Minibinder substitutions against a UspA family protein

The target is a UspA family nucleotide-binding protein from Halobacteriales.

Target sequence, possibly a single domain: MDDALVVLDTDERGRELLTEAAQLAGGADARLHVLSLLTHEAFEEKRDSLDAVAEEEHTSYDDSAIMDDVHQEAAAVVEEVVGDYDVEWDVLAGRIGQAENEADRILEAAADNDIDHVFLTGDQRSPTGKAVFGDRAQAVIINFDGPVTSLLG

Starting binder: SREERIKRKLRELLKEAEEVLRRKPGSEEAQRLRDFLIKLLENPKIAGEVIKQIYEEAAEKIRRKIKKLQ

Backbone model:
Amino acid sequence: MDDALVVLDTDERGRELLTEAAQLAGGADARLHVLSLLTHEAFEEKRDSLDAVAEEEHTSYDDSAIMDDVHQEAAAVVEEVVGDYDVEWDVLAGRIGQAENEADRILEAAADNDIDHVFLTGDQRSPTGKAVFGDRAQAVIINFDGPVTSLLG
Amino acid sequence: SREERIKRKLRELLKEAEEVLRRKPGSEEAQRLRDFLIKLLENPKIAGEVIKQIYEEAAEKIRRKIKKLQ
């Protein structure tokens, strides 16, 4: 493990996964890359708000204002959860386009950053206790060339 | 919080625009400012320092425009 990727979810399971990823990456002297992806719907909501302001002010705001906020919010969560851990980390902020899915963006980020280990949530246990992988986790497990660690709920 | 302060300022400005409209119901500028403030309040994902700064600057410009109408 030299470069690990963790997909950031801000719920309780996501925070637990981030803690585990930081412990394992720190123990391996690996770099932890924290991927924060903004959904298409959330991106469009922010875009609409900025466009409304731009119209009244006779100006324009590009997407960088939105992506800077995604980056800053994610970094604040990481600092809160694992800021005391002895691990080198950074934040990768991105968005999911209208015709895209989350798994493709995860795999793209992994390829672009030479990731050798992926951490993500998305699994739940069935009523019989069997692990049930969600669509994004299945797609990443099938297509990622390396270990995938998932925290089951 | 900074976000709550921004939302409070926007709500105060909305009340002021509505007061202008009670005195001057045909004011097209006051109607436009009221409608704009409603739009900002309905979709306020004001997370992050960059977006908060943009909203604060917009609110201050709206305040000045309303003051000229009063």
């Amino acid at each position: 493990m030299d470069d690990a990727l963790v997909v950031l979810d801000t719920d309780e399971r996501g925070r637990e996964l981030l803690t585990e990823a930081a412990q394992l990456a720190g123990g391996a002297d690996a770099r932890l890359h924290v991927l924060s992806l903004l959904t298409h719907e959330a991106f469009e909501e922010k875009r609409d708000s900025l466009d409304a302001v731009a119209e009244e002010e006779h100006t324009s705001y590009d997407d960088s204002a939105i992506m800077d906020d995604v980056h800053q919010e994610a970094a604040a969560v990481v600092e809160e959860v694992v800021g005391d851990y002895d691990v080198e980390w950074d934040v990768l902020a991105g968005r999911i386009g209208q015709a895209e899915n989350e798994a493709d963006r995860i795999l793209e980020a992994a390829a672009d950053n030479d990731i050798d280990h992926v951490f993500l949530t998305g699994d739940q246990r069935s009523p019989t206790g069997k692990a049930v992988f969600g669509d994004r986790a299945q797609a990443v497990i099938i297509n990622f060339d390396g270990p995938v660690t998932s925290l089951l709920g | 919080s900074r976000e709550e302060r921004i939302k409070r300022k926007l709500r105060e400005l909305l009340k002021e625009a509505e007061e202008v409209l009670r005195r001057k119901p045909g004011s097209e500028e006051a109607q436009r400012l009221r409608d704009f403030l409603i739009k900002l309040l309905e979709n306020p994902k004001i997370a992050g320092e960059v977006i908060k700064q943009i909203y604060e600057e917009a609110a201050e410009k709206i305040r000045r425009k309303i003051k000229k109408l009063q």

All structures and binding effects described here are computed, not measured.

1. A47→G changes a loop residue of the starting binder, which has no reliable placement on the target and so no contacts to assign. The modelled interaction gets stronger, and this mutant becomes the working design. G47 only grazes target K46 and D69, so the benefit may come from glycine letting the loop take a shape that alanine disfavors.

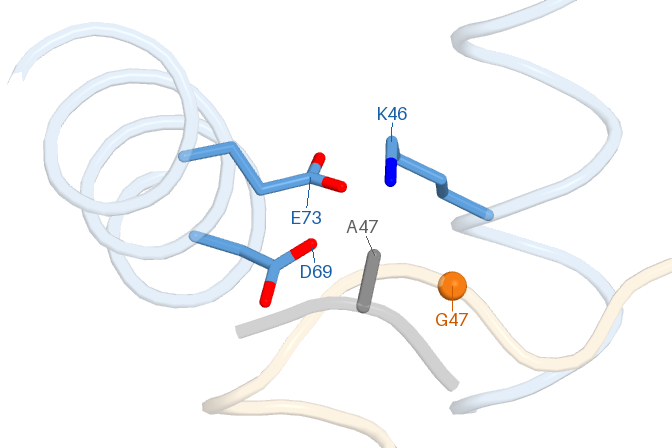
Binder A47→G with target K46, D69 and E73; close-ups show the old side chain in gray, the new one in orange and target residues in blue. Throughout, dashed lines are the polar contacts of just the one model drawn; the text goes by what most predictions agree on, which may be fewer bonds.

2. F36→H replaces a ring in the binder's second helix that rests against target A52, V53 and E56. The modelled interaction becomes much weaker, and F36 stays. The mutant has no dependable docked position. At this stage the interface may rely too much on phenylalanine's nonpolar contact to accept a more polar ring.

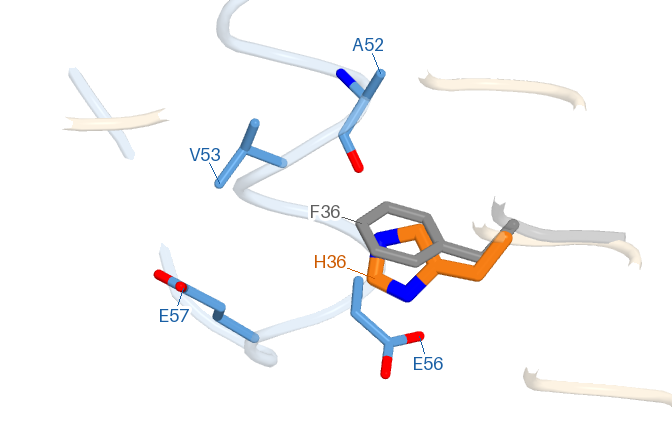
Binder F36→H, overlaid on the earlier pose, with target A52, V53, E56 and E57.

3. I51→V shortens a residue in the binder's third helix that lies against target K46, L50 and D69 and hydrogen-bonds to D69 through its backbone. A much weaker modelled interaction results, so I51 is retained. The binder can no longer be placed with confidence, which suggests that isoleucine's extra carbon fills space needed to seat this helix.

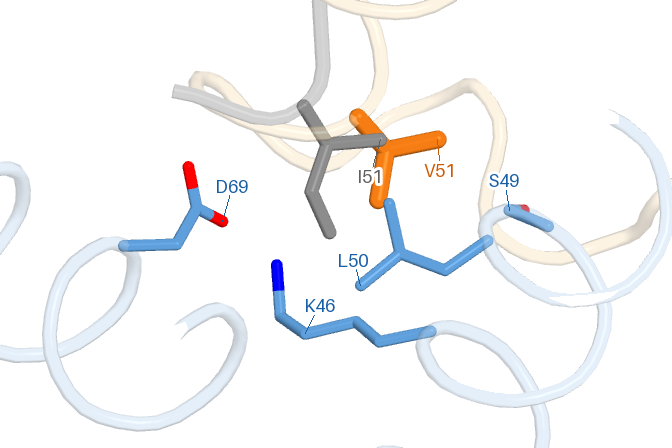
Binder I51→V, overlaid on the earlier pose, with target K46, S49, L50 and D69.

4. N43→I alters a binder loop residue in slight contact with target D48 and S49. The modelled interaction gets much stronger, and the substitution joins the working design. I43 sits against target S49 and A52, while binder F36 gains contact with target E55 and binder L40 with target V53. A branched hydrocarbon probably covers the small target residues better than an amide does, settling the neighboring binder helix.

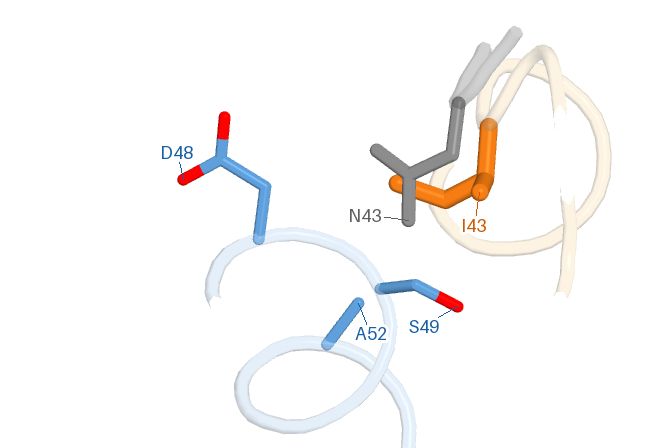
Binder N43→I beside target D48, S49 and A52.

5. K39→M removes a charge in the binder's second helix that forms a salt bridge with target E55. This leaves the modelled interaction much weaker, and K39 stays. Methionine touches target A52, but the bridge is gone, binder F36 leaves target E55, and binder L40 leaves target A52 and V53. The charge pair appears to hold this helix in place.

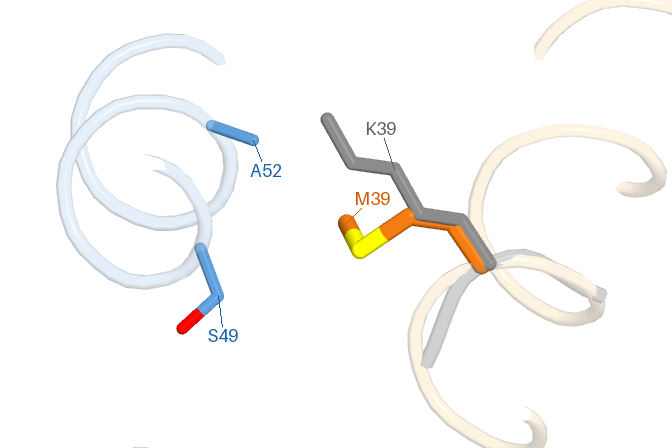
Binder K39→M with target S49 and A52, the earlier binder overlaid on the new pose.

6. Y55→F takes the hydroxyl off a residue in the binder's third helix that rests on target S49 and V53 and hydrogen-bonds to the side chain and backbone of S49. The modelled interaction weakens sharply, so tyrosine is kept. Phenylalanine preserves the ring contacts but cannot make those bonds. Binder I43 also loses target A52, although binder K45 gains a backbone hydrogen bond to target S49. The polar link from position 55 is the likely missing piece.

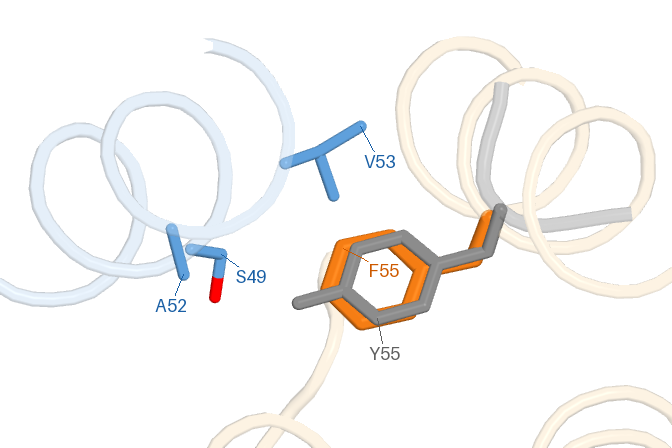
Binder Y55→F near target S49, A52 and V53.

7. V50→F enlarges a residue in the binder's third helix that contacts target D69 and Q72, with a backbone hydrogen bond to D69. The modelled interaction is weaker, and V50 remains. Phenylalanine keeps these contacts and reaches target A65, but binder F36 loses target E55. The bulkier ring may shift the binder at the expense of packing elsewhere.

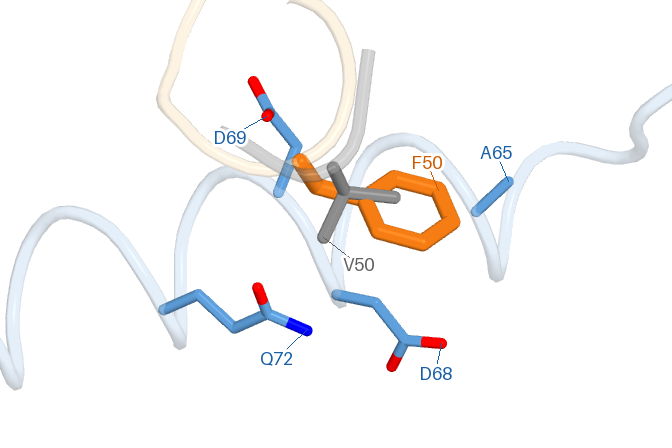
Binder V50→F with target A65, D68, D69 and Q72.

8. F36→H returns in a working design that now carries I43, where binder F36 lies against target V53, E55 and E56. This time the modelled interaction strengthens, and H36 is carried forward. Histidine contacts target E56 and hydrogen-bonds to the backbone of target A52, though a salt bridge from binder K65 to target E56 is lost. Only I43 distinguishes this mutant from mutant 2, so its packing plausibly steadies the region enough for a polar ring to be useful.

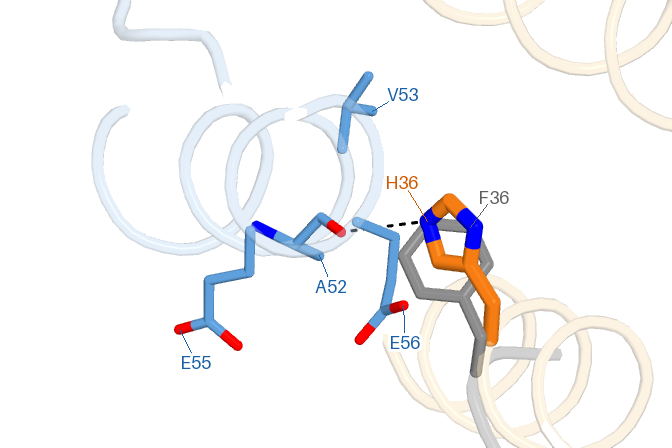
Binder F36→H alongside target A52, V53, E55 and E56.

9. E49→P falls at the start of the binder's third helix, where the glutamate's backbone hydrogen-bonds to target D69. The result is a stronger modelled interaction, and P49 enters the working design. Proline gives up that bond and rests on target Q72 and E73. It may help by stiffening the first helical turn, by removing a negative charge near an acidic surface, or both.

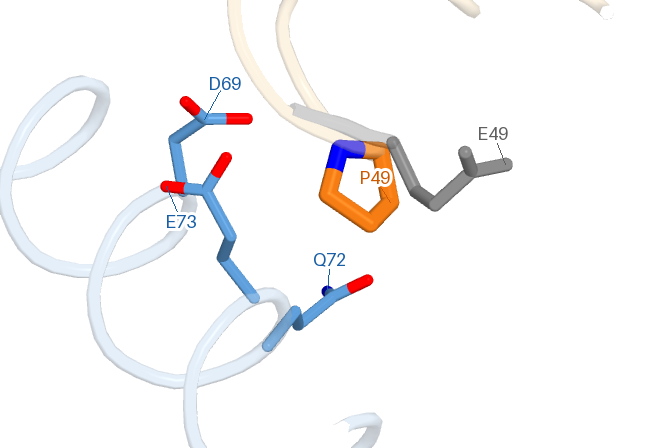
Binder E49→P next to target D69, Q72 and E73.

10. K61→I replaces a lysine in the binder's third helix that is salt-bridged to target E57. The modelled interaction is about unchanged, and the working design keeps K61. Isoleucine only brushes target E56 and E57. Binder H36 and I62 gain packing on target E55 and E56 respectively, while binder Y55 loses packing on target S49 and binder E57 comes near the like-charged target E57. These gains and losses may cancel.

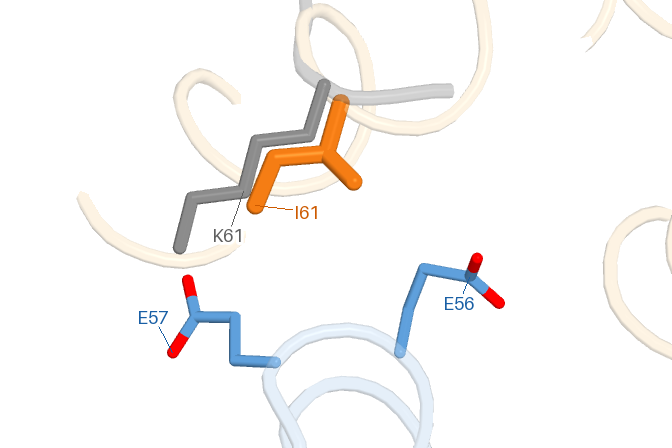
Binder K61→I with target E56 and E57.

11. G48→S adds a side chain to a binder loop residue whose backbone hydrogen-bonds to target D69. The modelled interaction gets far weaker, so G48 stays. With no trustworthy bound arrangement, there are no contacts to explain the loss. The turn may need glycine's backbone angles or lack room for a side chain.

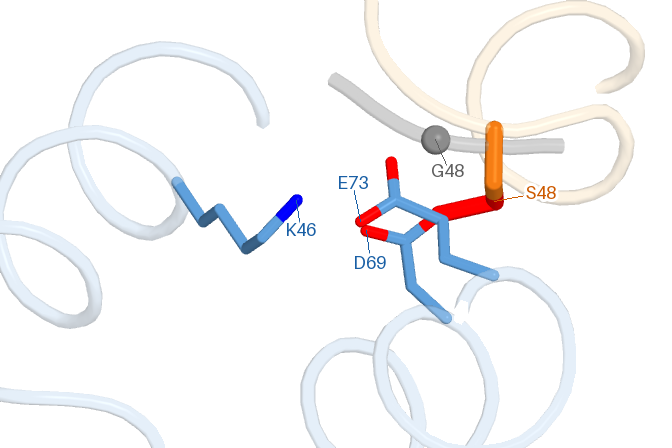
Binder G48→S near target K46, D69 and E73.

12. I46→N puts an amide at a binder loop position whose backbone hydrogen-bonds to target S49. The modelled interaction weakens, and the substitution is dropped. Asparagine loses that bond and only skims target E45 and K46, and binder Y55 loses its bond to the target S49 side chain. New contacts from binder K39 to target A52 and binder A58 to target V53 do not make up the difference. A hydrophobic side chain probably helps hold the loop in shape.

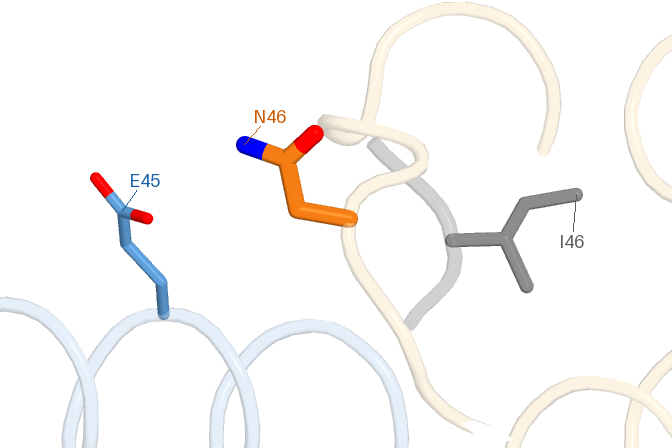
Binder I46→N with target E45, the earlier binder overlaid on the new pose.

13. Y55→W exchanges the binder tyrosine that hydrogen-bonds to target S49 and lies on target S49 and V53. The modelled interaction holds about level, and Y55 remains. Tryptophan reproduces the bonds and packing, although binder I54 loses target V53. Since its ring NH can donate a hydrogen bond, the contrast with phenylalanine suggests that this position needs an aromatic ring bearing a donor.

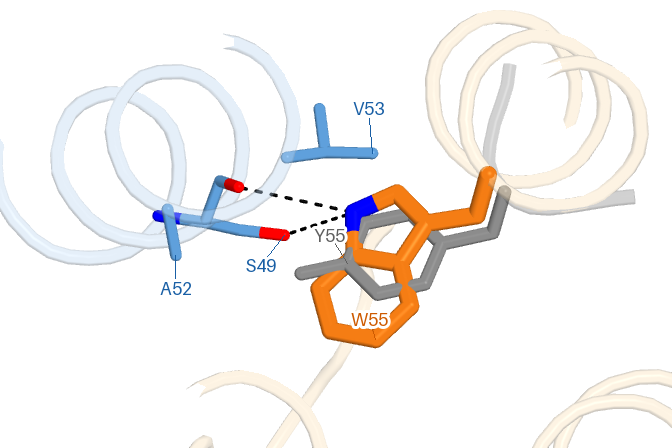
Binder Y55→W beside target S49, A52 and V53.

14. A58→S adds a hydroxyl to a residue in the binder's third helix that lightly touches target V53 and E57. Little changes in the modelled interaction, and A58 is kept. Serine makes the same faint contacts, apparently finding no partner for its hydroxyl. Binder I51 loses packing on target L50, as does binder Y55 on target S49, without evident cost.

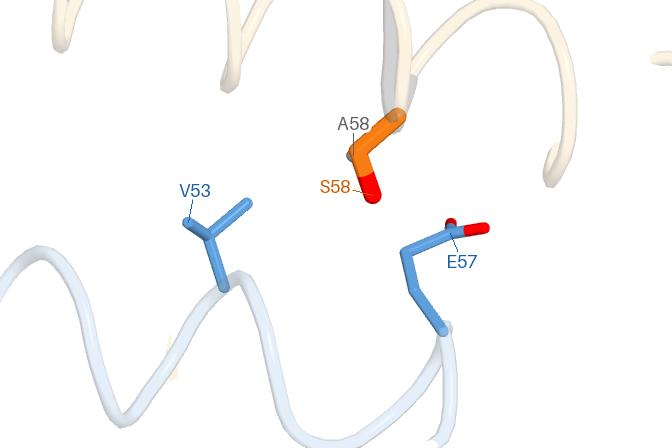
Binder A58→S with target V53 and E57.

15. K45→R swaps a binder loop lysine that is in marginal contact with target S49. The modelled interaction comes out much the same, so K45 stays. Arginine just reaches target E45 and S49 and forms no salt bridge, which probably explains why either positive side chain serves.

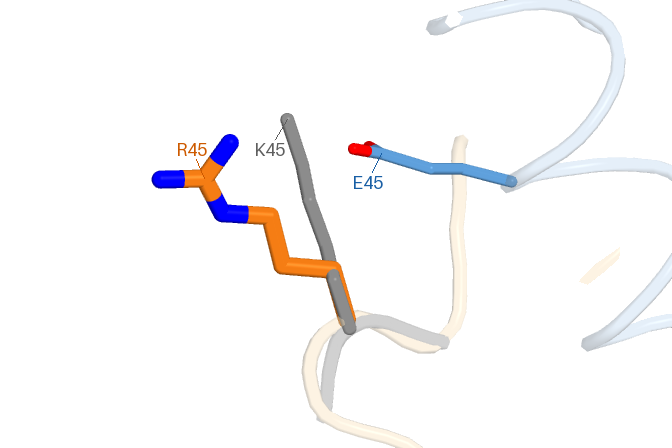
Binder K45→R near target E45.

16. I46→L changes the branching of the binder loop residue that hydrogen-bonds through its backbone to target S49. The modelled interaction is essentially unaffected, and I46 is retained. Leucine keeps the bond that asparagine loses, consistent with hydrophobic character mattering more here than exact shape.

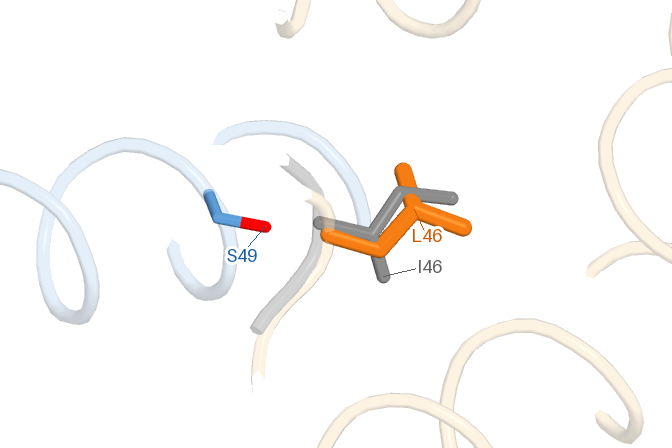
Binder I46→L next to target S49.

The best design overall is mutant 9, which carries F36→H/N43→I/A47→G/E49→P. Its interface is confidently predicted, and its modelled interaction is much stronger than that of the starting binder.

Final binder: SREERIKRKLRELLKEAEEVLRRKPGSEEAQRLRDHLIKLLEIPKIGGPVIKQIYEEAAEKIRRKIKKLQ

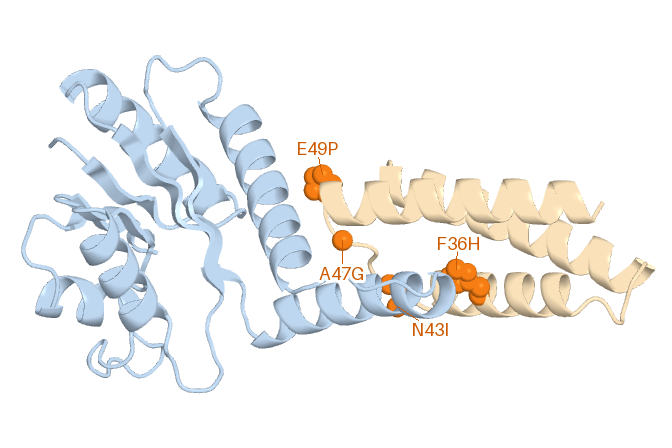
The whole final complex, with the target in pale blue, the binder in pale orange and side chains that differ from the start as orange spheres.

The predictions favor a binder that covers target L50, A52 and V53 with nonpolar side chains, here binder L40, I43, I51 and I54, and hydrogen-bonds to target S49 and D69. Target S49 is best served by tyrosine or tryptophan at binder position 55 and by the backbone of isoleucine or leucine at binder position 46. Target D69 takes backbone bonds from binder G48, V50 and I51, in a stretch that does best with glycines at 47 and 48 and proline at 49. Along the target's acidic E55 to E57, the predictions favor binder K39 and, once I43 is present, H36, while binder position 61 accepts lysine or isoleucine.

On the binder, the predictions argue against trimming I51 to valine, enlarging V50 to phenylalanine, putting serine at 48 or asparagine at 46, replacing the charge at 39 with methionine, and removing the hydrogen-bond donor at 55.